Client: The target is a cupin domain-containing protein from a Deltaproteobacteria bacterium: MTRDDRPLGNVANKLLFENELVRVWEMDLAPGERSDLHRHDLPYLLCVLEGSRVDAEIEGSGRVELPVQPGSVFFVPPGATETAINPSGERFREILIELKQASGIGAGFAAANVPAPPIARG

The starting nanobody, numbered sequentially, is: QVQLQESGGGLVMTGGSLRLSCAVSGRHFGIGQRAWFRQAPGKEREFVSGMNALTGRTYSADSVKDRFTISRDKTKNTVYLQMNSLKPEDTAVYYCAALYFSPLGGEIRESFVNYWGQGTQVTVSS

The two are predicted to dock like this:
């Protein structure tokens, strides 16, 4: 397993909003563009505004490919160090909403708001 | 990298039961969803049952929802498919699947699967 020694950047391009509950970013990748190497210390929602595909090269786990469309929303667990890649010929934009836990007083924050996916039809 | 390994397939009589297992090996970070798909001869691969790895909630295709149950063992990072009341039409190669990106509000589609196992054959005889 090859260690990546590149310095870590931010999880996305532009910070949009932050309070004690959330930190909200925009990622904007031109065709073929790669993000900085970054680490996700928080679970997050990935909300696609524009584009058809985004991949992640995850340190130690390889590359994962994700087809998307405007309006797609995904939950992503914390812990990965990764680079995002737009391998398509069109612009990719997303809103990335990091989910904070309550401070160490009074316990951790449950991820109870993840909606159940609909029953897939066979 | 991340690899999924199915086991537990085989030949079983109509009305019988079988439990499939899927273990994850390699370095991975909290996979968001786990699922089973199957592909019968001459048919497209179809969703069978899935589980949200965070909440533990499970979902199954209508054709199996009263007969198949997905479950997990968190300590071994292993997912199971308990198949009861098996019918000949359940004959298929069963694939373990994992999704790192967990879609919200959408159907679990084959195209969202980030990691596949190699499959295990289940044959249900009359």
């Amino acid at each position: 397993m090859t260690r990546d020694d590149r310095p870590l950047g931010n999880v996305a391009n532009k910070l949009l909003f932050e309070n004690e509950l959330v930190r909200v970013w925009e990622m904007d990748l031109a065709p073929g563009e790669r993000s900085d190497l970054h680490r996700h210390d928080l679970p997050y929602l990935l909300c696609v505004l524009e584009g058809s595909r985004v991949d992640a090269e995850i340190e130690g786990s390889g590359r994962v490919e994700l087809p998307v469309q405007p309006g797609s929303v995904f939950f992503v667990p914390p812990g990965a160090t990764e680079t995002a890649i737009n391998p398509s010929g069109e612009r990719f934009r997303e809103i990335l909403i990091e989910l904070k836990q309550a401070s160490g007083i009074g316990a951790g924050f449950a991820a109870a708001n993840v909606p159940a996916p609909p029953i897939a039809r066979g | 990298q991340v690899q999924l390994q199915e086991s537990g397939g085989g030949l079983v009589m109509t009305g019988g039961s079988l439990r499939l297992s899927c273990a994850v090996s390699g370095r991975h970070f909290g996979i968001g969803q786990r699922a089973w798909f199957r592909q019968a001869p001459g048919k497209e691969r179809e969703f069978v049952s899935g589980m949200n790895a965070l909440t533990g909630r499970t979902y199954s295709a209508d054709s199996v929802k009263d007969r198949f149950t997905i479950s997990r063992d968190k300590t071994k990072n292993t997912v199971y498919l308990q198949m009861n009341s098996l019918k000949p039409e359940d004959t298929a190669v069963y694939y373990c699947a994992a999704l790192y990106f967990s879609p919200l509000g959408g159907e679990i589609r084959e195209s969202f699967v980030n990691y596949w196992g190699q499959g295990t054959q289940v044959t249900v005889s009359s």

Consultant: Every structure and binding outcome here is predicted, not measured.

Client: The first step is F29S+E107I+R109K+N114A. Binder F29 rests against target I58, G79 and A80, and N114 against V64; E107 grazes P118 and R109 has no steady partner. How does the variant bind?

Consultant: Far more weakly than the start, by prediction, so the start remains the running best. No reliable pose emerges. Shrinking two contacting side chains may contribute, but the four swaps can't be separated.

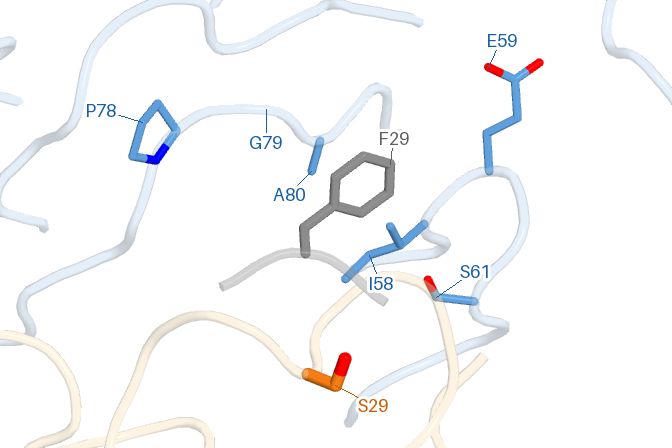
F29S overlaid on the earlier pose near target I58, G79 and A80, with the old side chain gray, the new orange and target residues blue. Each close-up shows one of several predicted models, with close polar atoms joined by dashes; the text follows the consensus of the predictions, so the two can differ.

Client: Binder G30, in CDR1, only brushes target P77. What would you anticipate from G30L?

Consultant: A predicted improvement, which becomes the running best. L30 meets target I58 as F29 leaves it, and binder Y100 gains contact with V64 and a hydrogen bond to E82. Leucine probably covers hydrophobic surface that glycine cannot reach.

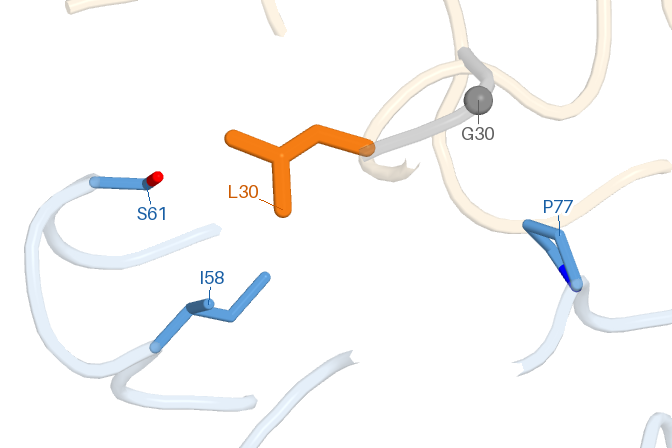
G30L with target I58, S61 and P77.

Client: Binder F29 now lies against target G79. Is F29Q a gain or a loss?

Consultant: A predicted wash, so it isn't kept. Q29 finds no steady partner and binder Y100 and N114 lose contacts, while R27 gains a hydrogen bond to target E59's backbone. The ring seems dispensable here.

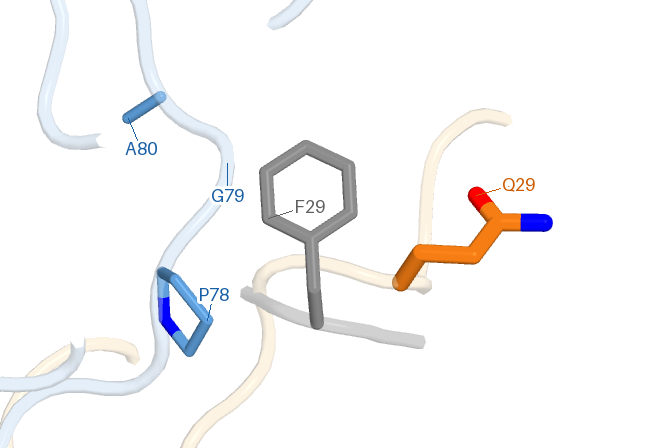
F29Q with target P78, G79 and A80.

Client: In CDR3, binder Y100 touches target I58, V64, V76 and P77 and hydrogen-bonds to E82, while S102 touches F75 and pairs with its backbone. Would Y100I+S102T improve on the running best?

Consultant: Yes, a predicted improvement, and both swaps carry forward. I100 touches only V64, T102 keeps the backbone bond, and binder Q1 and R27 gain hydrogen bonds to the backbones of target G60 and E59. Both new residues are beta-branched, which may favor an extended shape alongside the target's strand.

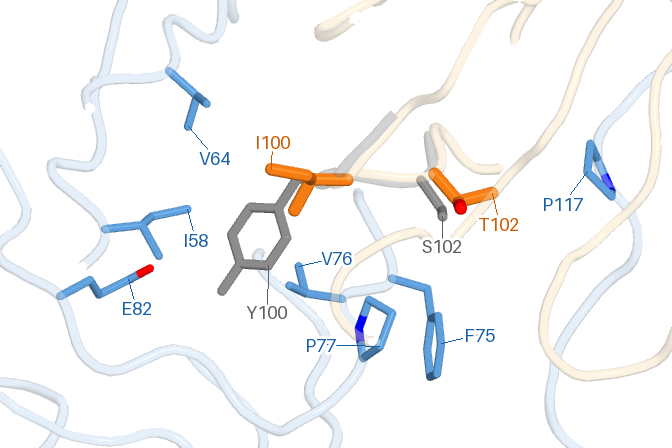
Y100I+S102T with target V64, F75, V76 and P77.

Client: Next is L30I+T102M+G106R+S111L. Binder L30 now sits on target G79 and A80, T102 bonds to F75's backbone, G106 has no steady contact and S111 grazes P67. What happens to the bound state?

Consultant: It is predicted to be greatly destabilised, so we keep none of these. I30 moves to target P77, M102 keeps the bond and touches F75, L111 meets P67, and R106 makes only glancing contacts. Binder R27 loses hydrogen bonds to E59 and S61, and F112 loses P67, which may outweigh the additions.

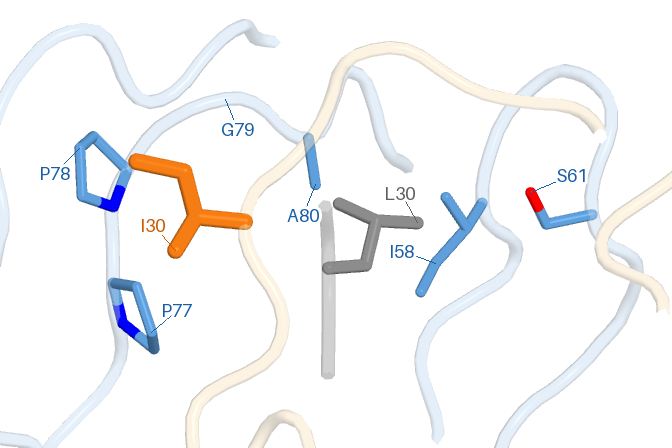
L30I with target P77, G79 and A80.

Client: Binder G32 skims target P77, and F101 nestles among L46, V64, L66, F74 and V76. Is G32L+F101Y affinity-enhancing, affinity-reducing or neutral?

Consultant: Strongly affinity-reducing in the prediction, and dropped. The pose shifts, L32 has no steady partner, and Y101 keeps that patch except V64. Binder R27 loses its bonds to target E59 and S61. Leucine might distort CDR1, but neither swap is isolated.

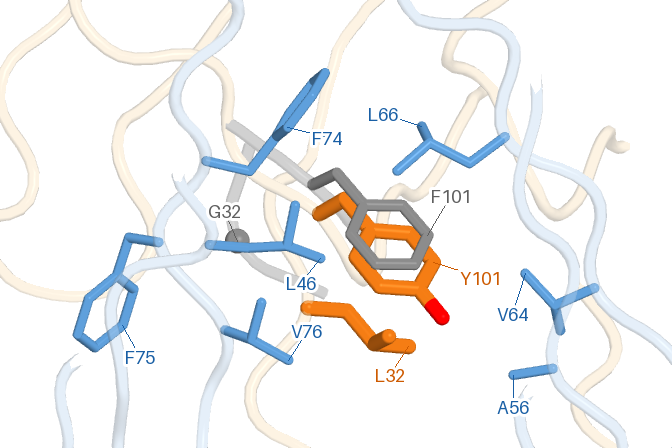
G32L+F101Y with target L46, V64, L66, F74 and V76.

Client: Binder T102 pairs its backbone with target F75. How does T102P bind against the running best?

Consultant: Much more weakly, as modelled, with no dependable pose, so threonine stays. Proline lacks an amide hydrogen and restricts the backbone, which likely breaks the strand pairing.

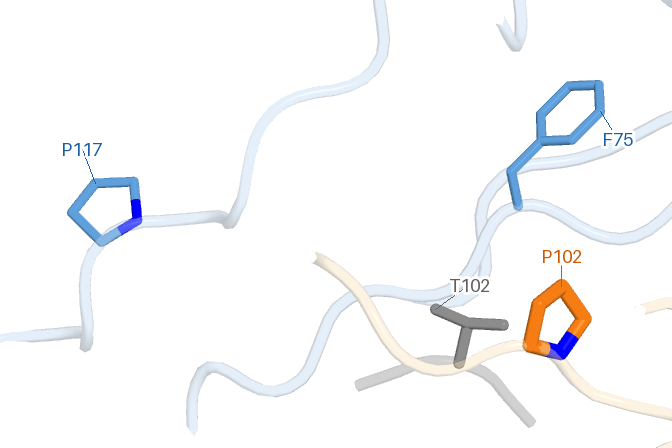
T102P with target F75 and P117.

Client: What would you expect from I31D+I100K+F101R+G105T? Binder I31 brushes target P77, I100 touches V64, F101 covers the patch around F74, and G105 has no steady contact.

Consultant: A steep predicted decline, so it is discarded. No convincing pose forms. Burying lysine and arginine against hydrophobic residues is probably costly, though the other swaps could contribute.

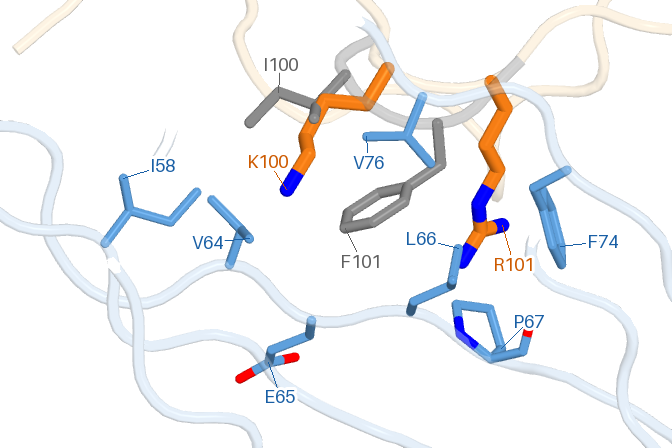
I100K+F101R overlaid on the earlier pose near target V64, L66, F74 and V76.

Client: Binder F29 still touches target G79, and T102 still bonds to F75. Is F29G+T102S a gain or a loss?

Consultant: A predicted loss, and not kept. G29 has no steady contact, while S102 keeps the bond and touches F75. Since F29Q is tolerated, losing threonine's branching is a plausible cause, though glycine could also loosen CDR1.

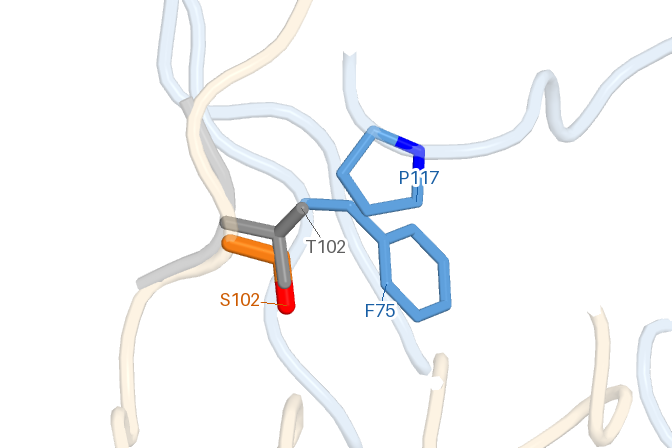
T102S with target F75 and P117.

Client: Binder G32 grazes target P77, N52 grazes V114, Y115 grazes S61 and V64, and G106 has no steady partner. Would G32A+N52D+G106P+Y115N improve our hit?

Consultant: No, it is a major predicted setback, and the running best stands. There is no reliable pose. Such faint contacts don't explain that; replacing two glycines may disturb the loops' shapes.

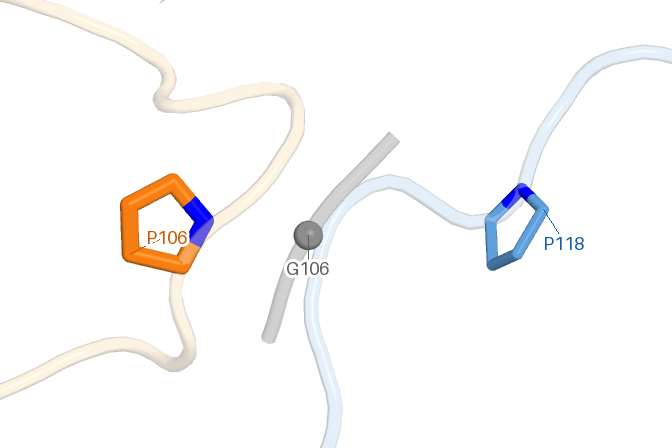
G106P with target P118.

Client: Binder R57 lies against target A116, and F112 against P67 and F74. How does R57Y+F112Y affect the bound state?

Consultant: Its predicted stability is essentially unaltered, so neither swap is adopted. Y57 keeps A116, Y112 keeps F74 but loses P67, and binder L30 regains I58. The tyrosines seem to do much the same job as the residues they replace.

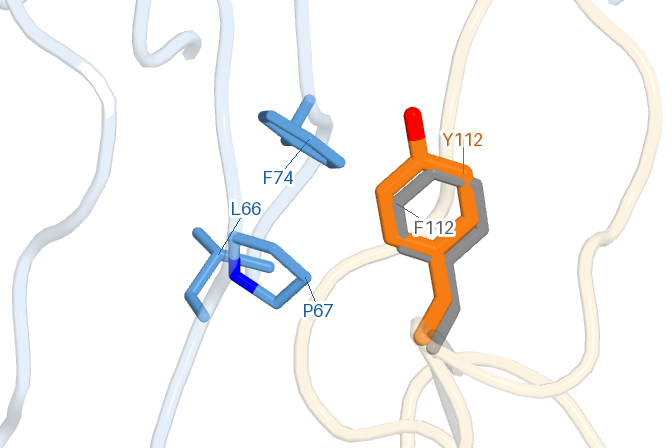
F112Y with target L66, P67 and F74.

Client: Binder N52, in CDR2, only just reaches target V114. How would you classify N52V?

Consultant: Affinity-reducing by prediction, so asparagine stays. V52 has no steady partner, and binder L54 loses target F75. Asparagine may help shape CDR2 so that position 54 reaches the target.

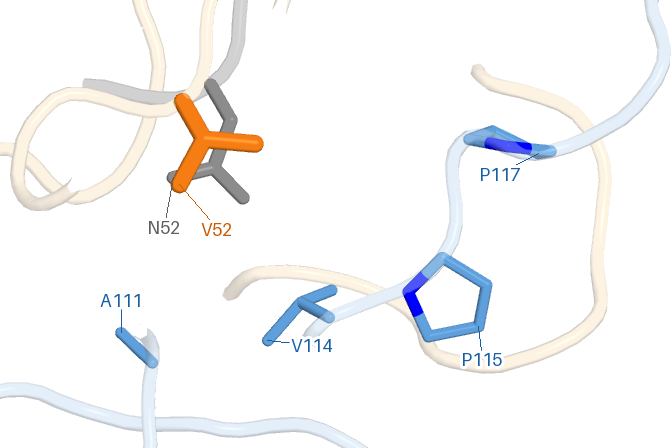
N52V with target V114, P115 and P117.

Client: Now F29G+L54M+F101Y+N114S. Binder F29 touches target G79, L54 touches F75, F101 covers L46, V64, L66, F74 and V76, and N114 skims V64 and E65. How does this variant bind?

Consultant: More tightly, by prediction, and all four swaps join the running best. The pose shifts: M54 holds F75, Y101 holds L66, F74 and V76, G29 brushes P77 and S114 brushes V64. Binder R27 trades its contacts with target G60 and S61 for a hydrogen bond to G79's backbone. No single swap earns the credit. F29G and F101Y also appear in losing steps, so their effects may depend on what accompanies them.

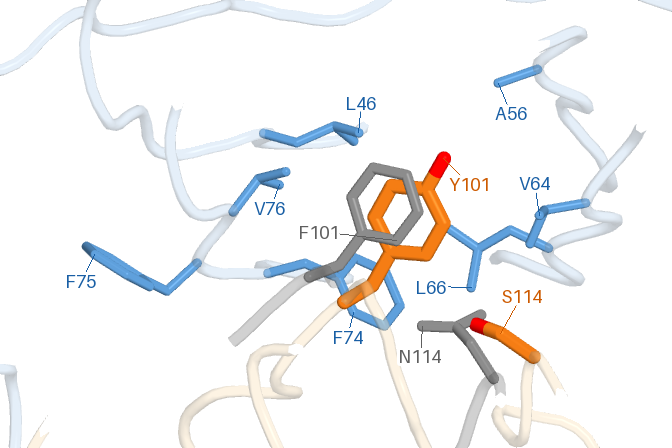
F101Y+N114S with target V64, L66, F74 and V76.

Client: Binder R57 now has no steady contact, while F112 rests on target P67 and F74. What do you anticipate from R57F+F112W?

Consultant: A predicted decline, so we leave it. F57 finds no partner either. W112 keeps both contacts, adds L66 and hydrogen-bonds to P67's backbone, so the contacts don't explain the loss.

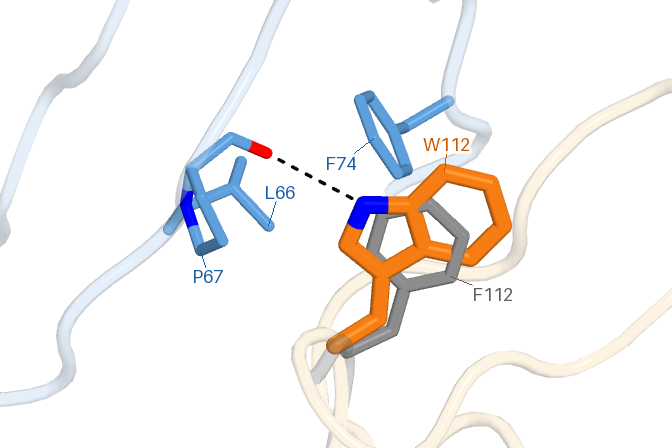
F112W with target L66, P67 and F74.

Client: Binder Q33 and N52 have no steady contacts, M54 touches target F75, and S114 grazes V64. Is Q33D+N52E+M54L+S114L a gain or a loss?

Consultant: A large predicted loss, and not kept. The pose shifts, D33 and E52 find no partners, and L54 leaves F75. L114 meets target V64 and P77 and bonds to S61, but binder Q1 and R27 lose their hydrogen bonds to G60, E59 and G79. The bulkier L114 may push the binder out of position, though it doesn't change alone.

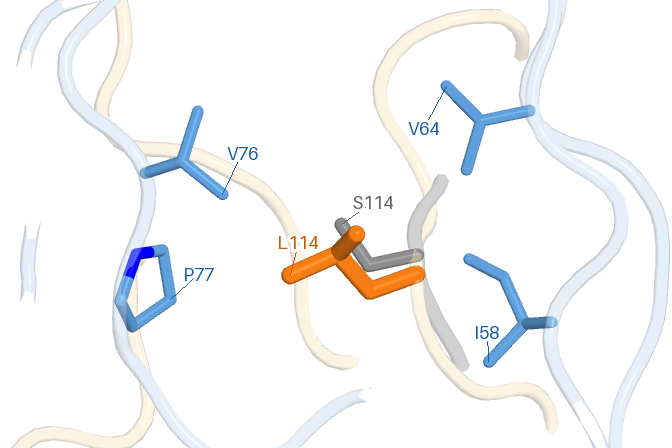
S114L near target V64, V76 and P77, with the old binder overlaid on the new pose.

Client: Which design is best overall?

Consultant: The one carrying F29G+G30L+L54M+Y100I+F101Y+S102T+N114S, predicted to bind far better than the start, with a confidently modelled interface: QVQLQESGGGLVMTGGSLRLSCAVSGRHGLIGQRAWFRQAPGKEREFVSGMNAMTGRTYSADSVKDRFTISRDKTKNTVYLQMNSLKPEDTAVYYCAALIYTPLGGEIRESFVSYWGQGTQVTVSS

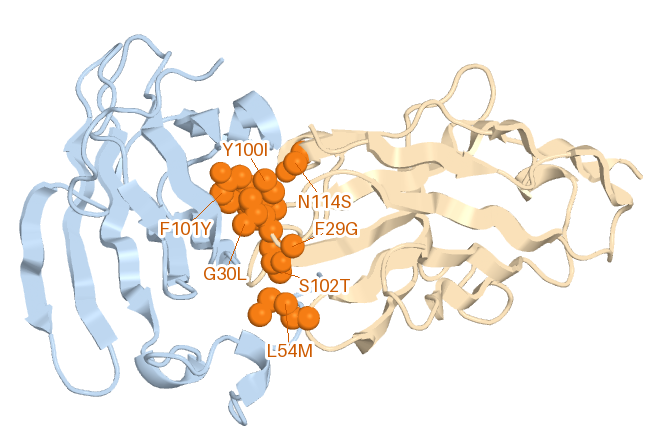
The final complex, with the target pale blue, the binder pale orange and side chains that differ from the start as orange spheres.

Client: What does this target want from a binder?

Consultant: The predictions favor a CDR3 that pairs along the target's strand, with binder T102 and L104 bonding to the backbones of F75 and V73. Around that pairing they favor hydrophobic cover: an aromatic at binder 101 on target L66, F74 and V76, I100 on V64, and P103, L104 and F112 on F74. Leucine suits binder 30, near target G79 and A80, and leucine or methionine at 54 reaches F75. At the rim, binder Q1, R27 and Y115 hydrogen-bond to the target's backbone at E59, G60, S61 and G79.

They disfavor proline at binder 102 and valine at 52. Less certainly, since these swaps come in groups, they warn against positive charges at 100 and 101 and against replacing glycines 32 and 106. Extra contacts alone don't ensure better predicted binding.